# Shaping a minibinder against human gamma-crystallin C

A methionine projects from a loop of human gamma-crystallin C, a structural protein of the eye lens. In the starting model, an 80-residue minibinder rests the last of its three helices against this flexible, nonpolar side chain.

Target sequence: GKITFYEDRAFQGRSYETTTDCPNLQPYFSRCNSIRVESGCWMLYERPNYQGQQYLLRRGEYPDYQQWMGLSDSIRSCCLIPQTVSHRLRLYEREDHKGLMMELSEDCPSIQDRFHLSEIRSLHVLEGCWVLYELPNYRGRQYLLRPQEYRRCQDWGAMDAKAGSLRRVVDLY

Starting binder: RSPAERKAENLAFFRKQAEKNKKLIKKAERRGKDTSLARELHRELKAALAGDDVERARAIAMDMFNYKEMEYGFGPADFQ

Predicted starting complex, target first:
């Protein structure tokens, strides 16, 4: 994966290019007003250390920050989302991977419709990366999920266990 | 730019997005898709814009983009 950040709109001004995760972008630029994603899928964060509002960017050009639905020129960390050939995820009704368990290998527009649950209290991502959305139909707050165990919702950054939909992160053109 | 100028630019962007979304909803209707949620989100976006609520407008615009991408197959090119 490769991404280039530009301080000014339309790919002008000071720039910084990376192919790896960066927990703190502050040393390299003070504002971000345009971005080129040459390859891979990237998650961008308003604050250092993967904190704050998250923006999922696919390959393409973003000539101003409104193009990634930002409200300001503040981007302070980023991570490359690994690409995989398959996706597998297990949802659990209770914390610590207990209670009713369901497995997904495809996008799920409504967890409640498919599994009759409105809350998911733990997760185990087996393959690929996923985005969890608070509401059905890919709405609400979103959280990147990586191949790991999440024993409670605080482990994926959520303040509550609301879970409405899930999508796979795939490289889209 | 001042905070007020940035807010005004952001609101102008989302107003343009609302008009583009209206066209995409009609496109989805011609394809026989259920557009009831998209129309509700569009109404809510227009209401947020009428109240100059930039943060709510952004949240709804993100919801609209994600839903239309996943359910209708519309991508960034369809929003330009």
């Amino acid at each position: 994966g490769k991404i280039t950040f530009y301080e000014d709109r339309a790919f002008q001004g000071r720039s910084y290019e990376t192919t790896t995760d960066c927990p703190n972008l502050q040393p390299y630029f003070s504002r971000c007003n345009s971005i080129r994603v040459e390859s891979g899928c990237w998650m961008l964060y308003e604050r250092p250390n993967y904190q704050g509002q998250q923006y999922l960017l696919r390959r393409g050009e973003y000539p101003d920050y409104q193009q990634w639905m930002g409200l300001s020129d503040s981007i302070r960390s980023c991570c490359l989302i690994p690409q995989t050939v398959s996706h597998r995820l297990r949802l659990y009704e209770r914390e610590d991977h207990k209670g009713l368990m369901m497995e997904l290998s495809e996008d799920c527009p409504s967890i409640q419709d498919r599994f009759h649950l409105s809350e998911i209290r733990s997760l185990h991502v087996l393959e690929g990366c996923w985005v969890l959305y608070e509401l059905p139909n890919y709405r609400g707050r979103q959280y990147l999920l990586r191949p790991q165990e999440y024993r409670r919702c605080q482990d994926w950054g959520a303040m509550d266990a609301k879970a409405g939909s899930l999508r796979r992160v795939v490289d889209l053109y | 730019r001042s905070p007020a100028e940035r807010k005004a630019e952001n609101l102008a962007f989302f107003r343009k997005q609302a008009e583009k979304n209206k066209k995409l909803i009609k496109k989805a209707e011609r394809r026989g898709k259920d557009t009831s949620l998209a129309r509700e989100l569009h109404r809510e976006l227009k209401a947020a814009l009428a109240g100059d609520d930039v943060e709510r407008a952004r949240a709804i615009a993100m919801d609209m983009f994600n839903y239309k991408e996943m359910e209708y197959g519309f991508g960034p090119a369809d929003f330009q």

Every structure here is predicted, and each reported effect is a computed assessment of the interface rather than a measurement. Each variant is built from, and compared with, the best binder so far, called the current lead.

## The first helix and the surroundings of target Met69

The first variant changes binder Arg1 to Tyr and Glu9 to Thr, and is computed to be neutral. Tyr1 replaces a like-charge encounter with target Arg9 by a hydrogen bond, while Thr9 gives up a salt bridge to that arginine and only grazes target Gln66. Gain and loss may cancel, and the starting design remains the current lead.

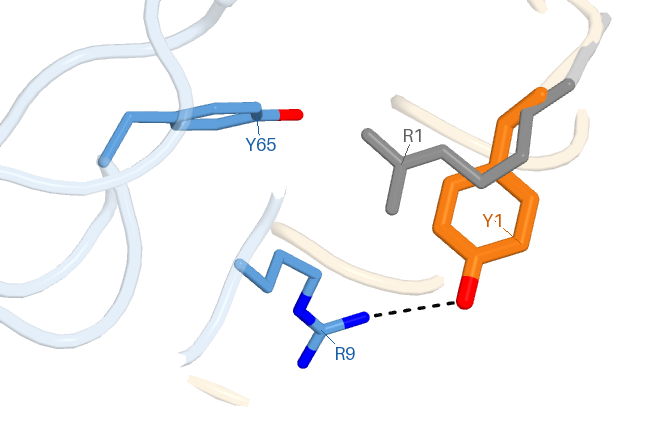
Binder Arg1 to Tyr near target Arg9 and Tyr65, with the old side chain gray, the new one orange and target residues blue. These views use one predicted model apiece and draw its polar contacts as dashes; the description keeps to bonds found in a majority of the models.

Changing Phe65 to Pro and Tyr67 to Phe in the binder's third helix is computed to be strongly unfavorable. The original residues lie against target Met69 and Asn137, respectively, but the variant cannot be placed reliably. Proline lacks the backbone hydrogen that helices depend on, making it the likelier cause, though the edits are not separated.

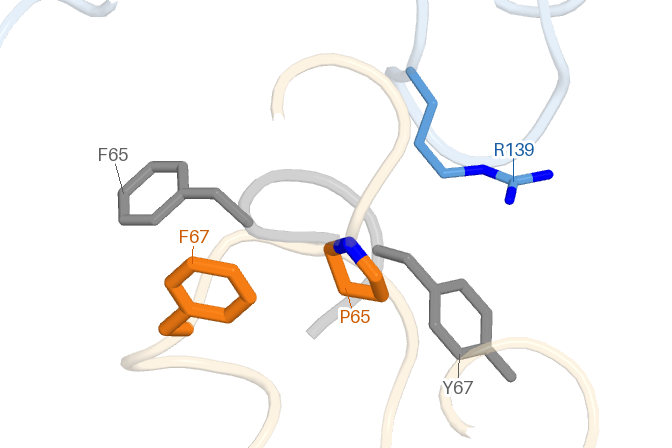
Binder Phe65 to Pro and Tyr67 to Phe near target Arg139, with the old binder superimposed on the new pose.

Binder Arg58 to Val with Glu69 to Gln is also computed to be strongly unfavorable. In the current lead, binder Arg58 contacts target Gln53, Met69 and Leu71, hydrogen-bonding to Tyr55 and the Met69 backbone. Binder Glu69 forms salt bridges with target Arg58 and Arg167. The variant's pose is uncertain, and either valine's short reach or glutamine's lack of charge could be responsible.

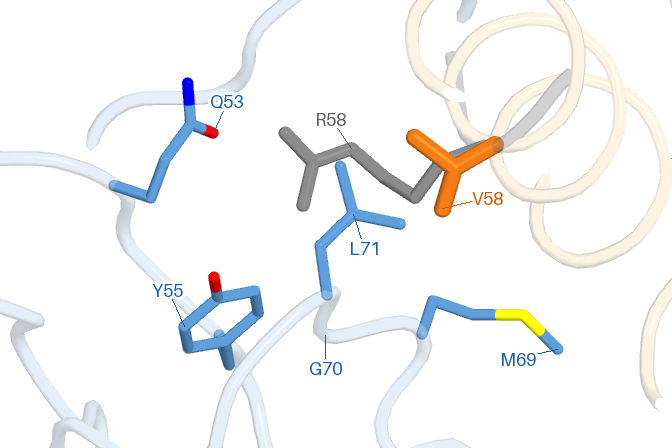
Binder Arg58 to Val beside target Gln53, Tyr55, Met69 and Leu71.

With Phe13 to Asn and Glu71 to Asn in the binder, the result is computed to be unfavorable. Asn13 still meets target Gln66, but binder Asn10 loses its hydrogen bond to that residue, and position 71 loses faint contact with target Pro109 and Tyr138. Other contacts form, so the cause is unclear. The starting design stays.

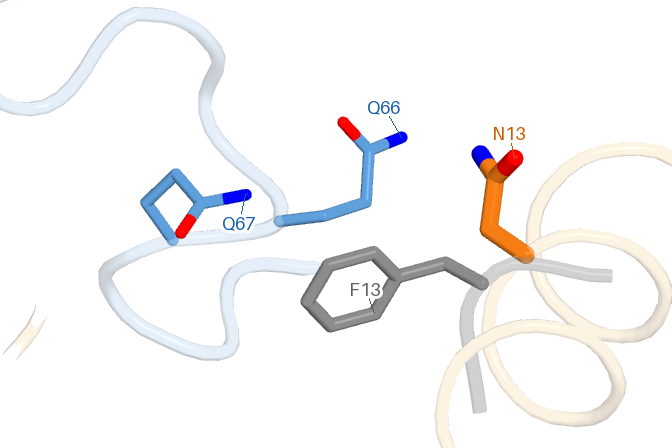
Binder Phe13 to Asn beside target Gln66 and Gln67.

Binder Lys46 to Glu with Met62 to Gln is computed to be slightly favorable. Position 46 has no lasting target contact either way, and Gln62 leans on target Met69 as the methionine does. Binder Asn66 gains a hydrogen bond to the target Tyr138 backbone, while binder Arg58 loses its bond to target Tyr55. This trade does not clearly explain the gain. Both edits carry forward.

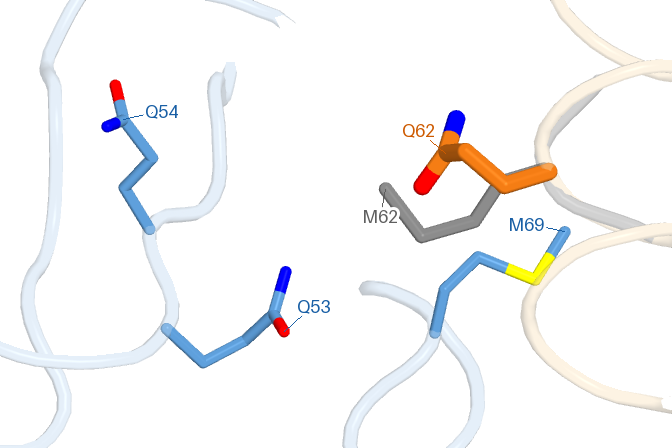
Binder Met62 to Gln near target Gln53, Gln54 and Met69.

The next variant takes binder Phe13 to Ser and Arg58 to Phe, and is computed to be strongly unfavorable. The old side chains cover target Gln66 and the Met69 and Leu71 patch, respectively, and no dependable pose emerges without them. This second setback involving binder Arg58 suggests that it matters, without isolating it.

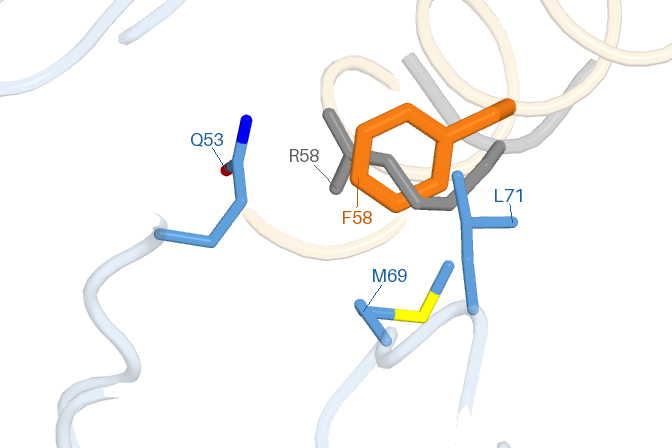
Binder Arg58 to Phe beside target Gln53, Met69 and Leu71.

## The binder's tail and the margins of the interface

Four binder edits come together: Arg6 to Lys, Phe65 to Met, Lys68 to Phe and Pro76 to Val. The set is computed to be strongly favorable. Lys6 only brushes target Tyr65, whereas arginine lies against Tyr65 and Ser72. Met65 keeps the contact with target Met69, and position 68 stays off the target.

In the binder's tail, Val76 newly reaches target Tyr62, and Gln80 hydrogen-bonds to the target Glu61 backbone. Binder Phe13 and Glu69 also settle against target Gln67 and Arg58, respectively. An anchored tail plausibly widens the interface, though no single edit can take the credit. All four enter the current lead.

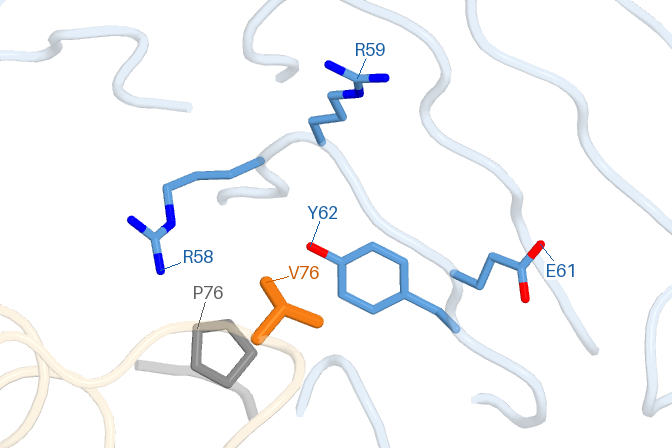
Binder Pro76 to Val near target Arg58, Arg59, Glu61 and Tyr62.

Changing binder Lys26 to Leu and Asp52 to Glu is computed to be neutral. Neither position holds a target contact before or after, which fits the outcome, and neither edit is kept.

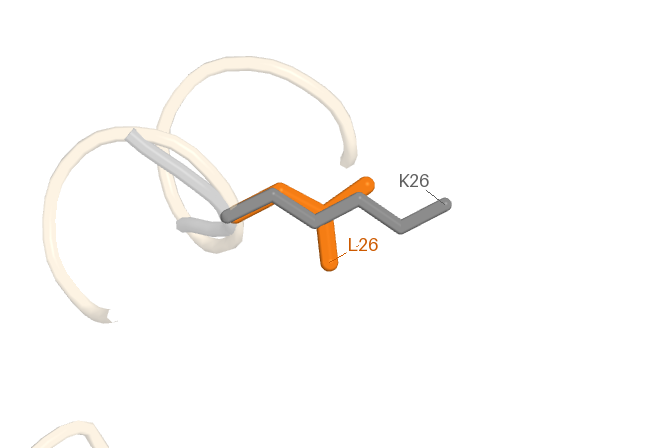
Binder Lys26 to Leu, with no target residue near enough to draw.

Binder Lys22 to Tyr together with Gly75 to Arg is computed to be slightly favorable. Position 22 remains out of contact. Where glycine merely skims target Arg58, the long Arg75 side chain lies along target Leu172 and Tyr173, perhaps giving the tail another foothold. Binder Asn10 also gains a hydrogen bond to target Tyr65. This variant becomes the current lead.

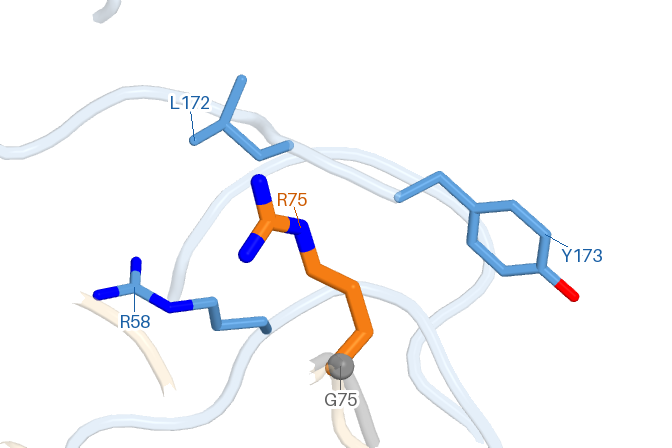
Binder Gly75 to Arg near target Arg58, Leu172 and Tyr173.

## Across the helical face, from target Arg9 to Arg167

A variant with binder Glu9 to Gln, Leu37 to Asn, Leu41 to Trp and Arg75 to Asp is computed to be strongly unfavorable. Gln9 reduces the salt bridge with target Arg9 to a hydrogen bond. Asn37 largely withdraws from target Asn137, while Trp41 adds that residue to its position's contact with target Arg139. Asp75 trades arginine's broad contact for a hydrogen bond to target Tyr173. Shorter polar side chains may cover the surface less well, but the edits' shares are unknown.

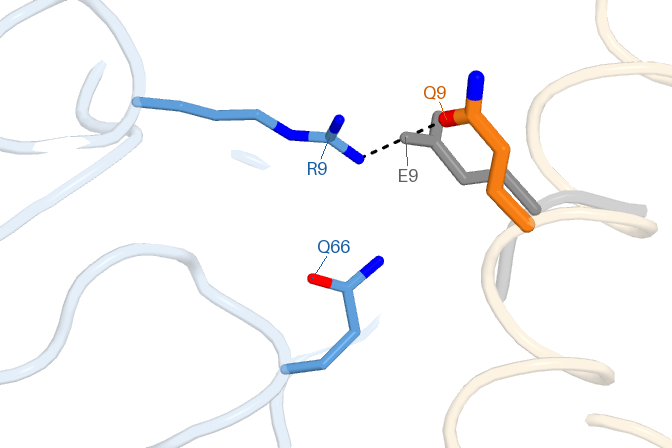
Binder Glu9 to Gln beside target Arg9 and Gln66.

Binder Asn10 to Gln, Ala61 to Leu, Asn66 to Gln and Met70 to Phe are jointly computed to be strongly unfavorable. In the current lead, Asn10 hydrogen-bonds to target Tyr65, Gln66 and the Leu71 backbone, and Ala61 abuts target Met69. Asn66 meets target Tyr133 and Tyr138, while Met70 touches target Asp107, Tyr138 and Arg167. Every edit enlarges a side chain, so crowding is plausible, though there is no trustworthy pose to confirm it.

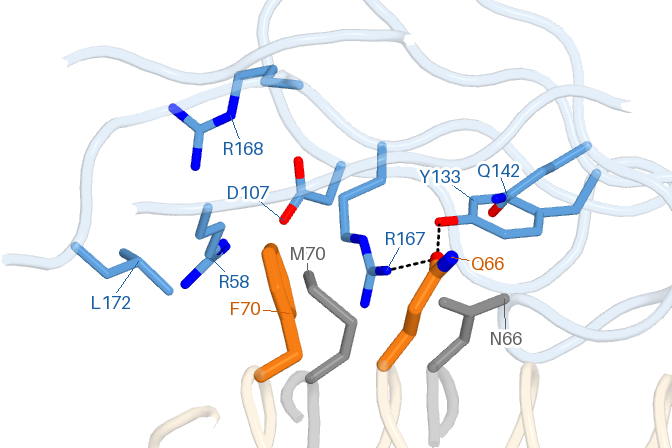
Binder Met70 to Phe and Asn66 to Gln near target Asp107, Tyr133, Gln142 and Arg167.

For binder Glu9 to His with Tyr67 to Leu, the effect is computed to be neutral. His9 exchanges the salt bridge to target Arg9 for a hydrogen bond to target Gln66, and Leu67 keeps only a light touch on target Asn137. Binder Glu69 loses its bridge to target Arg167, while the tail gains contact with target Gly60 and Pro63, possibly compensating. The current lead stands.

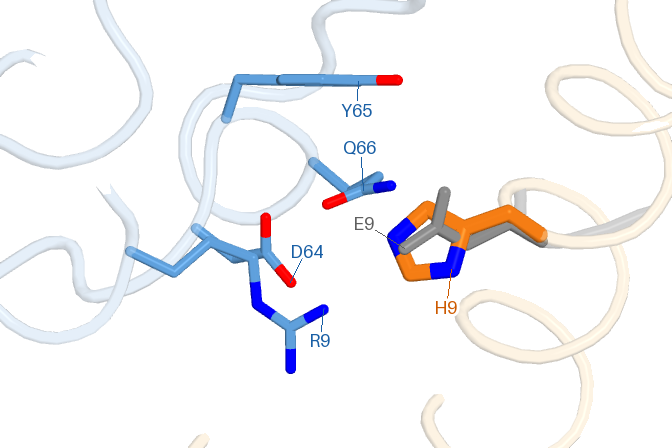
Binder Glu9 to His near target Arg9, Asp64, Tyr65 and Gln66.

Changing binder Arg58 to Tyr and Tyr67 to Asn is computed to be strongly unfavorable. Tyr58 still covers target Met69 and Leu71 and adds a hydrogen bond to the Gly70 backbone. Asn67 bonds to the target Asn137 backbone instead of resting against that residue. However, binder Asn10 loses its hold on target Tyr65 and Leu71, suggesting that new local bonds can come at a neighbor's expense.

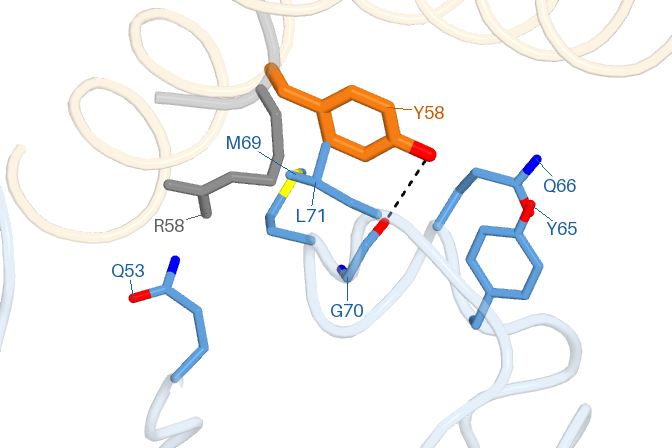
Binder Arg58 to Tyr near target Tyr65, Met69, Gly70 and Leu71.

Binder Phe13 to Glu with Asp52 to Gly is computed to be neutral. Glu13 retains contact with target Gln66 but not Gln67, and gains a salt bridge to target Arg9 while approaching the negative target Asp64. These effects may balance, and position 52 stays off the target. Neither edit is kept.

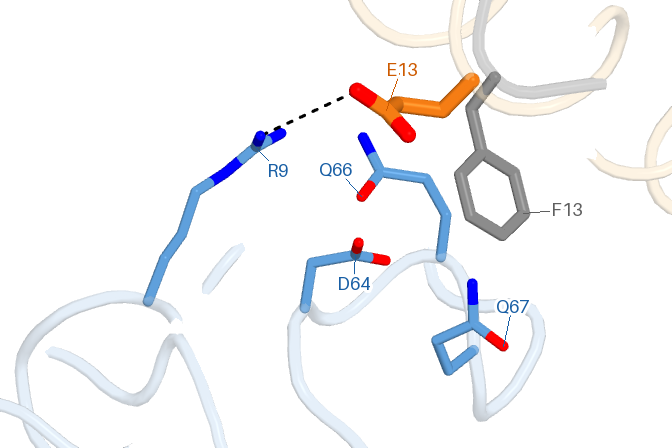
Binder Phe13 to Glu near target Arg9, Asp64, Gln66 and Gln67.

## The whole interface

The best design overall carries Arg6 to Lys, Lys22 to Tyr, Lys46 to Glu, Met62 to Gln, Phe65 to Met, Lys68 to Phe, Gly75 to Arg and Pro76 to Val. It is computed to be far more favorable than the start, with a confidently predicted interface.

Final binder: RSPAEKKAENLAFFRKQAEKNYKLIKKAERRGKDTSLARELHRELEAALAGDDVERARAIAQDMMNYFEMEYGFRVADFQ

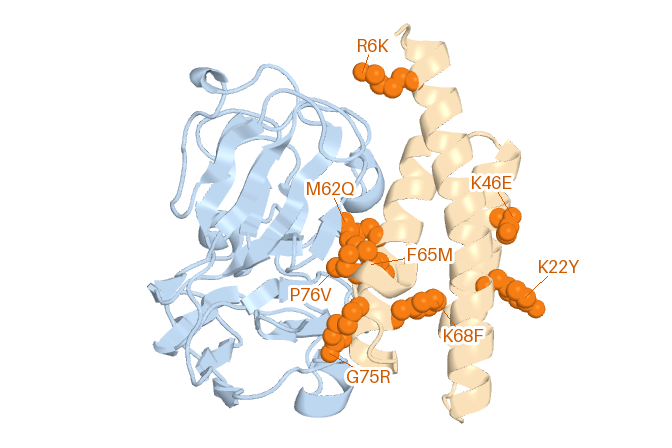
The final complex, with the target pale blue, the binder pale orange and side chains that differ from the start as orange spheres.

The predictions favor a binder that surrounds target Met69 with Arg58, a small Ala61, and flexible Gln62 and Met65, while binder Asn10 and Phe14 hold target Leu71. Alongside, they favor a compact Asn66 and a pliable Met70 against target Tyr138, an acidic Glu69 facing target Arg58 and Arg167, and Leu37 and Leu41 over target Asn137 and Arg139. In the tail, they favor a long Arg75 against target Leu172 and Tyr173, and a nonpolar Val76 against target Tyr62.

Because every variant combines edits, these preferences are inferences. Binder positions 9, 13 and 67 each tolerate at least one substitution. The predictions argue against replacing binder Arg58, putting proline in the third helix, or enlarging positions 10, 61, 66 and 70 together.